Substitutions in a minibinder against a Ysc84 actin-binding domain-containing protein

The target is a Ysc84 actin-binding domain-containing protein from Campylobacterota.

Target sequence: MTKTKFKGLLLALLVGLSTFSMAESAKELDHDANMAINKFIDDVKGGDAFLVKAKAFLVFPSIKEAGFFVGGKYGEGVLRVGRTTKGYYRITAASIGFQMGMQESSMIIAFNSDKALNAFLMSDDEWETDVDGKIAVAEWNSKEELDDIDFKDPMIAFVFDSKGLMGSFTMEGTKFERIKPD

Starting binder: SEEVVQYFEDIVEALKNGDYKRAEEVFIEFLKKHGHNFSKEKILFMVDVVLSVLGLEEFYEHFKSIVKREL

Predicted starting complex, target first:
Amino acid sequence: MTKTKFKGLLLALLVGLSTFSMAESAKELDHDANMAINKFIDDVKGGDAFLVKAKAFLVFPSIKEAGFFVGGKYGEGVLRVGRTTKGYYRITAASIGFQMGMQESSMIIAFNSDKALNAFLMSDDEWETDVDGKIAVAEWNSKEELDDIDFKDPMIAFVFDSKGLMGSFTMEGTKFERIKPD
Amino acid sequence: SEEVVQYFEDIVEALKNGDYKRAEEVFIEFLKKHGHNFSKEKILFMVDVVLSVLGLEEFYEHFKSIVKREL
């Protein structure tokens, strides 16, 4: 392989990492968020009551995780108050040393305090975990109830409908940015 | 900043208590001290979310008129 063909291959690998991540329209995001919420409520006992109690919640219907030499997460989602979409968000994270195929998960993040919600909304360009605040990650692997979840966590995430082979989901190095889809 | 978050916490508390005059007074103070640090669009987004969380969506146009007057 000549130096020119190797440089072309390296550039194609870098571009290829970004090409599986396609931006969705606002209409598509709203639809996909509704499907993800329905899946959450169907699979998680008490999930509907939990979402009603939340001040607001983010829904990311599809967070794609991919990596061969450099790993990353990417997804787009909606901010909901009740059933109403108020805004749209991107989730990103980057890491080095992942050697994995592709994985896809859904995620809901509930805001349980006005302070946490207001701080999230007022963040300048982006909100980053463990810099601007903390997100507790709920664990659930069964159809058992959520009745005893501690609602004192200002922000709590549920990861569900996972496809692929991944270990535990981590919020480390995760960033959120408000977007304006087409 | 924590000061900006405190303004919105005070606005939320006043609205929860039905003290709409105080909520407006605190909001005007926020706009005077910090309003030029944010786009009008960002401020109206915050107002929209805050009012929706409280079930007070009918007050949105009033707060929007305050933003237009003060900024």

All structures and outcomes here are computed predictions, and none has been tested by experiment.

1. Problem: Does p.Lys42Arg/p.Phe45Ala make the starting design a better or a worse binder? Solution: A far worse one, by prediction. In the starting binder's third helix, Lys42 hydrogen-bonds to the backbone of target Leu121 and Ser123, while Phe45 rests against target Leu121 and Arg178. The variant cannot be placed reliably on the target. Alanine removes a broad packing surface and arginine may misalign the hydrogen bonds, so either could be responsible. The starting design remains the running best.

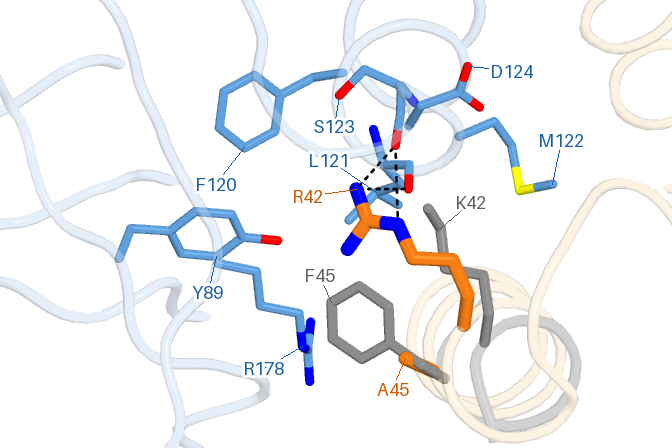
p.Lys42Arg/p.Phe45Ala near target Leu121, Ser123 and Arg178, with old side chains gray, new ones orange and target residues blue. Dashes in these pictures mark polar contacts in a single prediction; the discussion ignores those that don't recur across predictions.

2. Problem: Does p.Phe45Gln/p.Ser52Tyr weaken binding? Solution: Yes, predicted binding falls sharply. Binder Ser52 normally touches target Val81 and hydrogen-bonds to target Lys86. With no dependable pose for the variant, the reasons are inferred: tyrosine may be too large for the serine's place, and polar glutamine may cover target Leu121 poorly compared with a ring.

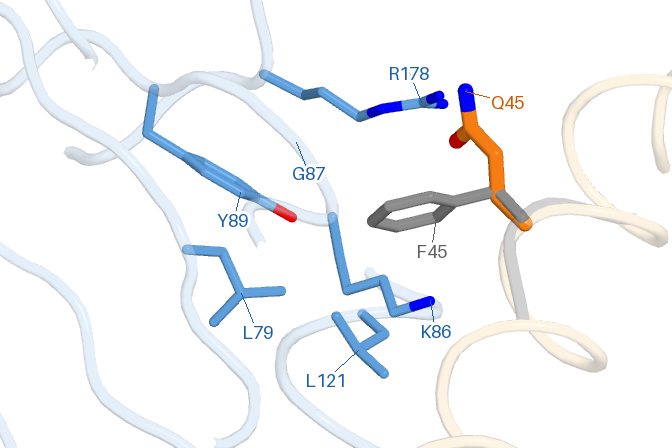
p.Phe45Gln laid onto the earlier design's pose, near target Tyr89, Leu121 and Arg178.

3. Problem: Does binding get worse or better with p.Phe30Glu/p.Phe38Tyr? Solution: Much worse, the prediction says. The binder's loop residue Phe38 lies against target Met122, which Phe30 in its second helix only grazes. The variant's position is uncertain. Losing so slight a contact hardly explains the result, but a charge at position 30 might disturb the binder's own packing.

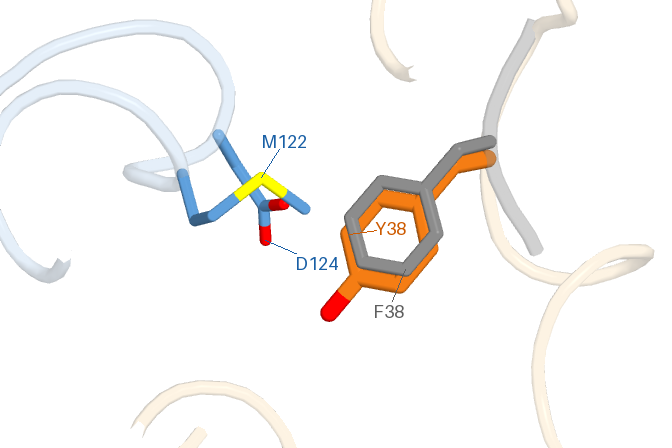
p.Phe38Tyr beside target Met122 and Asp124.

4. Problem: Is p.Phe30Asp/p.Met46Arg affinity-enhancing, affinity-reducing or affinity-neutral? Solution: Affinity-reducing, as modelled. Binder Met46, in the third helix, nestles against target Asn118, Leu121 and Met122. Arginine keeps the latter two contacts and hydrogen-bonds to the Leu121 backbone, but binder Lys42 loses its own bond there, so the new bond looks like a trade. Binder Asp30 makes no lasting contact with the target.

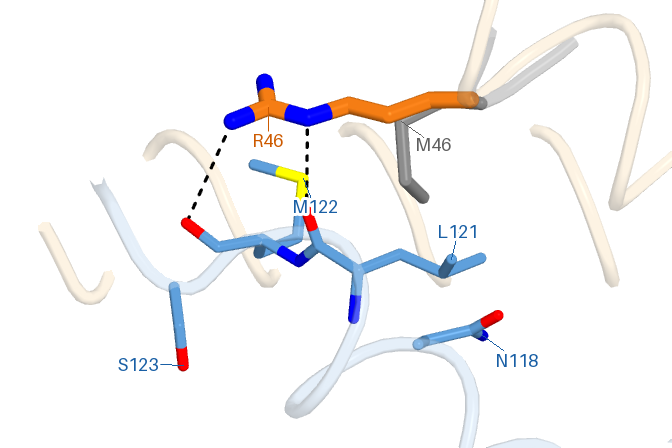
p.Met46Arg among target Asn118, Leu121, Met122 and Ser123.

5. Problem: Does p.Phe38Met/p.Val49Leu weaken or strengthen the binder's grip? Solution: It greatly weakens the predicted grip. Binder Val49, in the third helix, fits against target Leu79, Lys86 and Leu121. Both substitutions stay hydrophobic, yet no convincing complex emerges. Shape may matter here: leucine could crowd the valine's site, and flexible methionine could support target Met122 less well than a ring does.

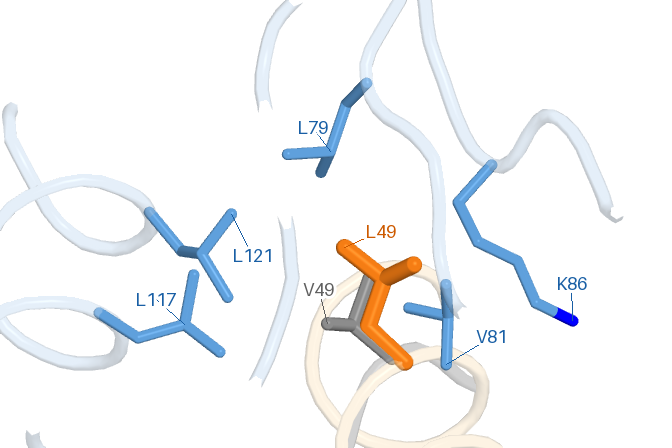
p.Val49Leu overlaid on the earlier pose, with target Leu79, Lys86 and Leu121.

6. Problem: Does p.Phe30Met/p.Glu41Val give a better or a worse binder? Solution: A much worse binder is predicted. Glu41, in the binder's third helix, forms salt bridges with target Arg178 and Lys180, whereas neither Val41 nor Met30 steadily engages the target. Binder Phe8 also leaves target Met122. Binder Val5 and Lys42 gain contacts with that methionine, and Lys42 pairs with target Asp124, but these gains apparently fail to cover the losses.

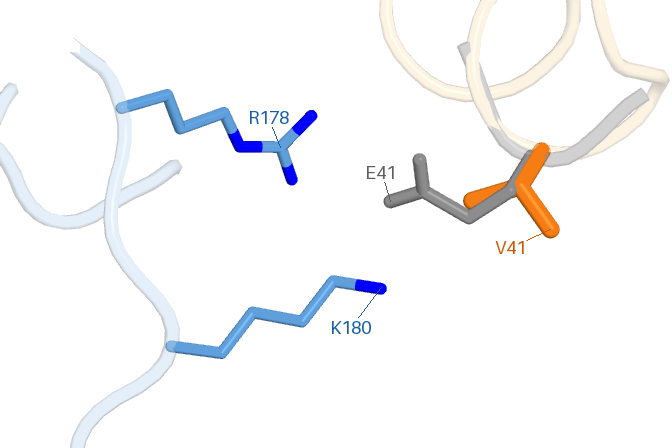
p.Glu41Val facing target Arg178 and Lys180.

7. Problem: Does p.Glu41Tyr/p.Asp48Glu weaken binding? Solution: Yes, severely, according to the prediction. Binder Asp48, in the third helix, ordinarily lies against target Lys86 and forms a salt bridge with it. The variant has no trustworthy placement. Glutamate keeps the charge at position 48 but may reach too far, while tyrosine at 41 removes the charge that complements target Arg178 and Lys180.

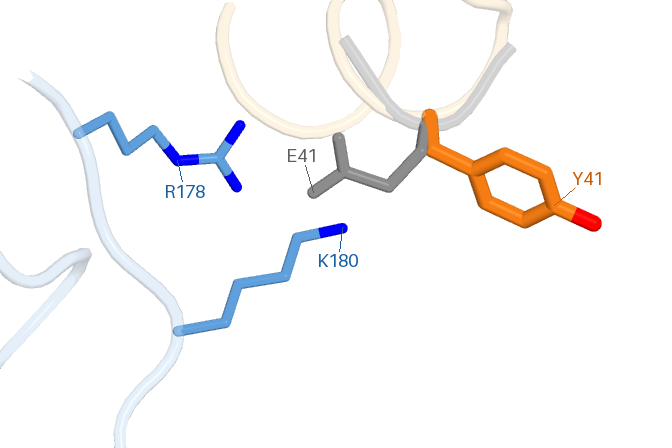
p.Glu41Tyr superimposed on the earlier pose, beside target Arg178 and Lys180.

8. Problem: Is binding worse or better with p.Phe8Asn/p.Phe45Val? Solution: It is expected to be far worse. Phe8, in the binder's first helix, covers target Asn118 and Met122, and binder Phe45 covers Leu121 on the same target helix. The new contacts cannot be read with confidence, but replacing both rings with smaller side chains plausibly strips away much of the packing around that helix.

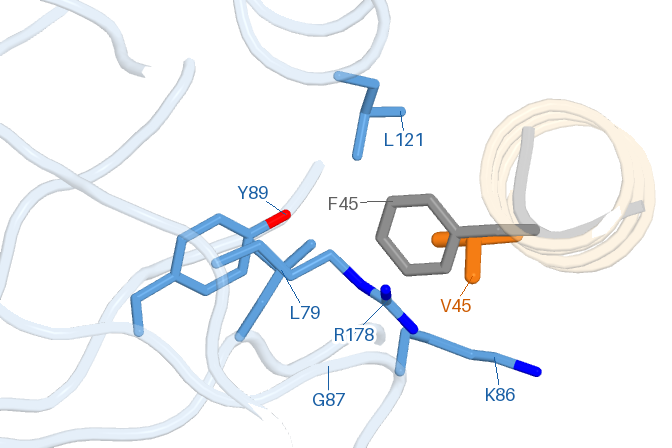
p.Phe45Val near target Tyr89, Leu121 and Arg178.

9. Problem: Is p.Phe38Tyr/p.Phe45Trp affinity-enhancing, affinity-reducing or affinity-neutral? Solution: Affinity-enhancing, by prediction. Binder Tyr38 keeps the contact with target Met122. Binder Trp45 preserves the packing against target Leu121 and Arg178 and adds a hydrogen bond to the backbone of target Lys86, using a ring NH that phenylalanine lacks. That bond is a plausible source of the gain, although neither substitution is tested alone. Both are carried forward in the new running best.

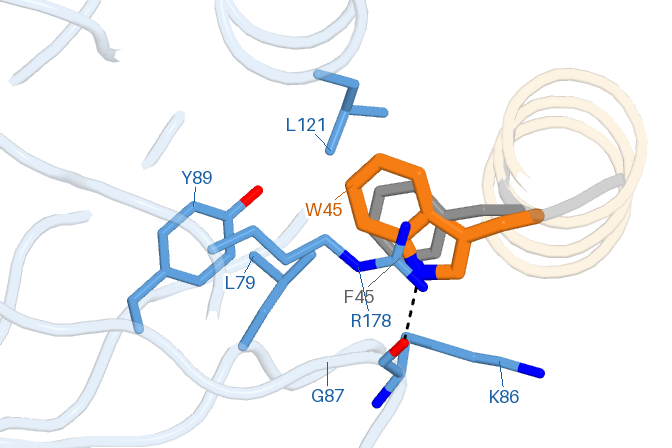
p.Phe45Trp with target Lys86, Leu121 and Arg178.

10. Problem: Does p.Lys42Arg/p.Val53Leu weaken or strengthen the grip of the running best? Solution: It weakens the modelled grip drastically. Binder Lys42 still bonds to the target backbone, and binder Val53, further along the third helix, sits against target Lys55 and Val81. The variant finds no well-defined position. Both replacements keep their chemical class but add bulk, suggesting that at least one site has little room to spare.

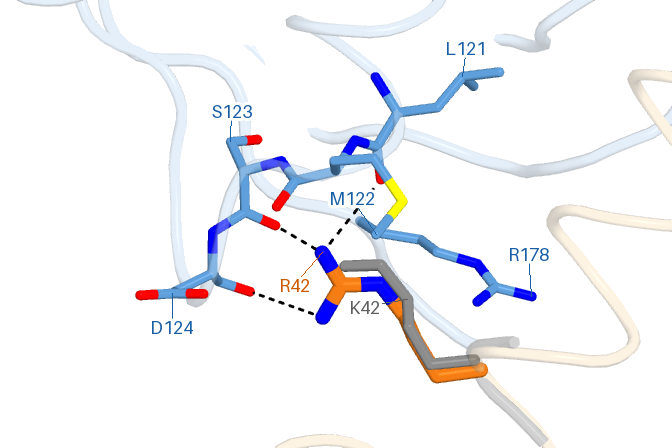
p.Lys42Arg beside target Leu121, Met122, Ser123 and Asp124.

11. Problem: Does p.Glu9Leu/p.Glu41Asp make a better or a worse binder? Solution: A far worse one, as computed. Glu9, in the binder's first helix, hydrogen-bonds to target Asn118 and the backbone of target Lys115, whereas leucine merely leans on target Asp114 and Lys115. Binder Asp41 keeps its charge but loses the bridges to target Arg178 and Lys180, probably because it is too short. Binder Phe8 and Val12 also lose contacts, and a new salt bridge from binder Lys42 to target Asp125 does not appear to compensate.

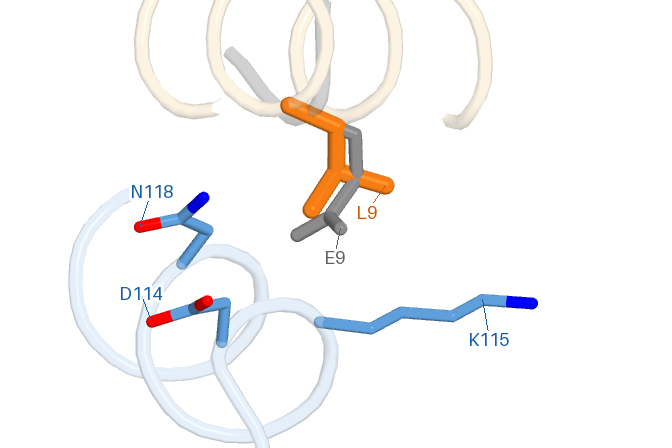
p.Glu9Leu next to target Asp114, Lys115 and Asn118.

12. Problem: Does p.Asp48Glu/p.Val49Arg weaken binding? Solution: Yes, a large loss is predicted. In the running best, Asp48 pairs with target Lys86, and Val49 touches both that lysine and target Leu121. No reliable arrangement is found for the variant. Arginine would bring bulk and positive charge into a partly hydrophobic site beside a lysine, and the longer acid may also fit poorly.

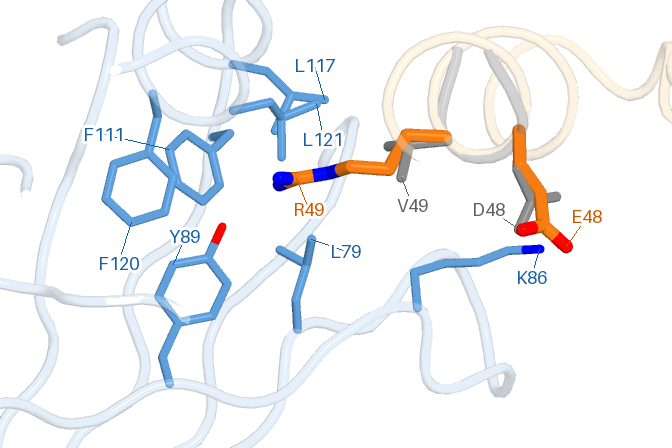
p.Asp48Glu/p.Val49Arg laid onto the earlier pose, near target Leu79, Lys86 and Leu121.

13. Problem: Does binding get worse or better with p.Phe8Gly/p.Glu9Gln? Solution: Much worse, in the prediction. Binder Phe8 and Glu9 together contact target Lys115, Asn118 and Met122, but where the variant sits is unresolved. Glycine removes the ring and tends to destabilize helices, making it the likelier cause, though the lost charge at position 9 could contribute.

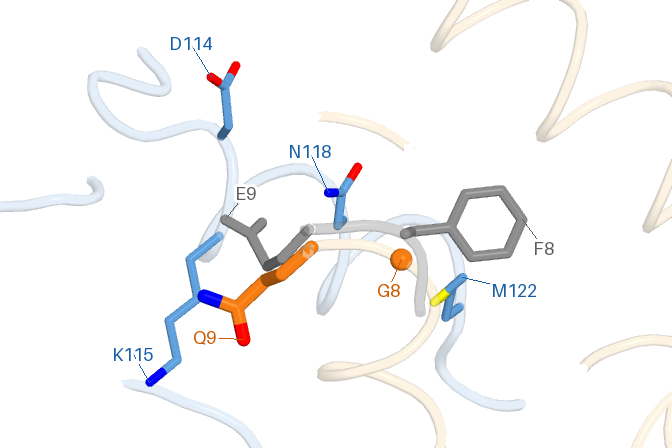
p.Phe8Gly/p.Glu9Gln alongside target Lys115, Asn118 and Met122.

14. Problem: Is p.Trp45Glu/p.Met46Val affinity-enhancing, affinity-reducing or affinity-neutral? Solution: Strongly affinity-reducing, as modelled. Binder Glu45 gains a salt bridge with target Arg178 but gives up tryptophan's contact with target Leu121 and its bond to the backbone of target Lys86. Binder Val46 still meets target Leu121 and Met122 but no longer reaches Asn118. A charge pair seems a poor exchange for what the larger side chains supply.

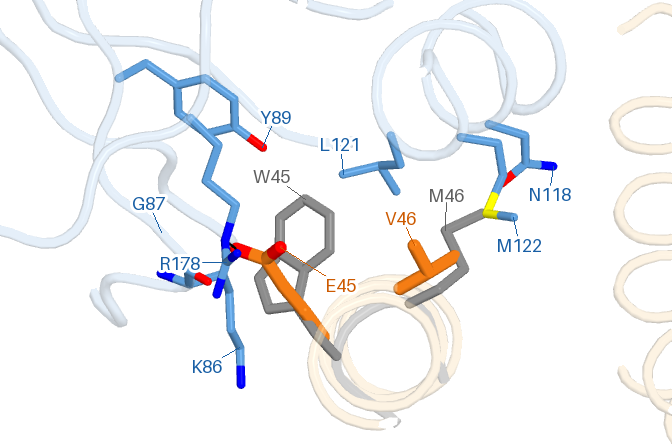
p.Trp45Glu/p.Met46Val among target Lys86, Asn118, Leu121 and Arg178.

15. Problem: Does p.Val5Trp/p.Trp45His weaken or strengthen the grip? Solution: It weakens the expected grip by a wide margin. Val5, in the binder's first helix, rests on target Ala119, where tryptophan may be too bulky. Histidine at binder position 45 offers a smaller, more polar ring to target Leu121. Both explanations are tentative, since the variant does not dock convincingly.

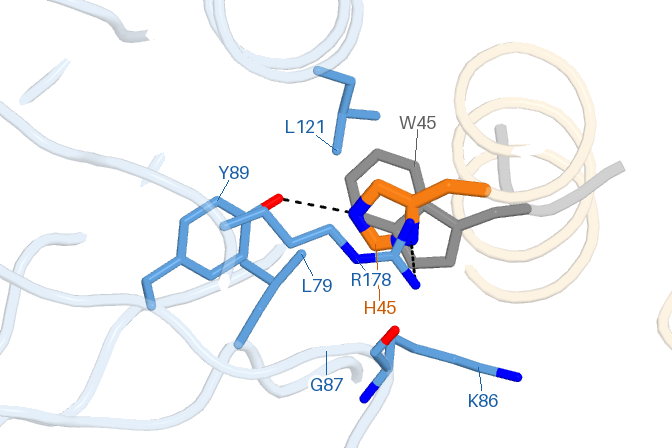
p.Trp45His near target Lys86, Leu121 and Arg178.

16. Problem: Does p.Glu41Val/p.Lys42Ile yield a better or a worse binder? Solution: The prediction is a far worse binder. These hydrophobic side chains can reproduce neither the salt bridges of binder Glu41 nor the hydrogen bonds from binder Lys42 to the target backbone. The variant's binding geometry is unclear, but the outcome fits a need for polar partners at this part of the target.

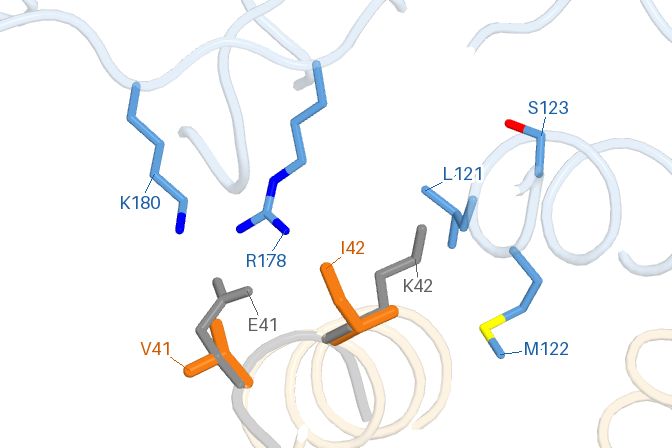
p.Glu41Val/p.Lys42Ile overlaid on the earlier pose, with target Leu121, Ser123, Arg178 and Lys180.

17. Problem: Does p.Tyr7Lys/p.Leu54Gln weaken binding? Solution: No, it greatly strengthens predicted binding. Neither Tyr7 in the binder's first helix nor Leu54 in its third steadily touches the target. Lys7 does not either, but Gln54 hydrogen-bonds to target Asp114, a natural partner for its amide. Elsewhere, binder Tyr38 gains a bond to the backbone of target Met122, binder Trp45 reaches target Tyr89, and binder Val5 meets target Asn118. Binder Lys16 is no longer near the like-charged target Lys55, while binder Phe8 and Val12 lose contact with target Asn118 and Asp114, respectively. The gain may reflect both the new bond and a resettled interface, and cannot be assigned to one substitution. Both are kept.

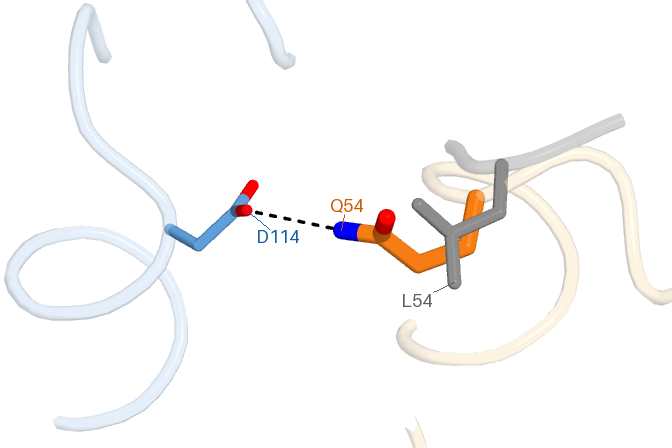
p.Leu54Gln beside target Asp114.

The best design overall is p.Tyr7Lys/p.Phe38Tyr/p.Phe45Trp/p.Leu54Gln, which has a confidently modelled interface and is predicted to bind far better than the start.

Final binder: SEEVVQKFEDIVEALKNGDYKRAEEVFIEFLKKHGHNYSKEKILWMVDVVLSVQGLEEFYEHFKSIVKREL

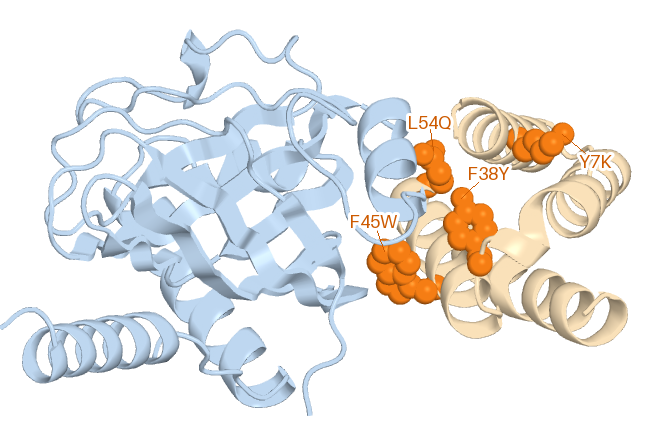
The whole final complex, with the target pale blue, the binder pale orange and the side chains that differ from the start as orange spheres.

Because every round changes two residues, the preferences at single positions are inferences. The predictions favor a binder that surrounds target Leu121 and Met122 with well-fitted hydrophobic side chains. On the binder, that means rings at 8 and 38, methionine at 46, compact valines at 4 and 49, and tryptophan at 45, which combines broad packing with a hydrogen bond to the target backbone. Binder Val5 and Val53 extend the packing to either side.

Around this patch, the predictions favor polar groups of suitable reach: binder Glu41 for target Arg178 and Lys180, binder Lys42 for the target backbone around Ser123, binder Asp48 and Ser52 for target Lys86, and binder Gln54 for target Asp114. They disfavor variants that shrink the binder's rings at 8 or 45, replace its Phe30, enlarge its valines at 5, 49 or 53, or shorten or neutralize its Glu41. Even charge-preserving swaps at 41, 42 and 48 appear only in variants with weaker predicted binding, so this target seems to want side-chain length and shape matched as carefully as charge.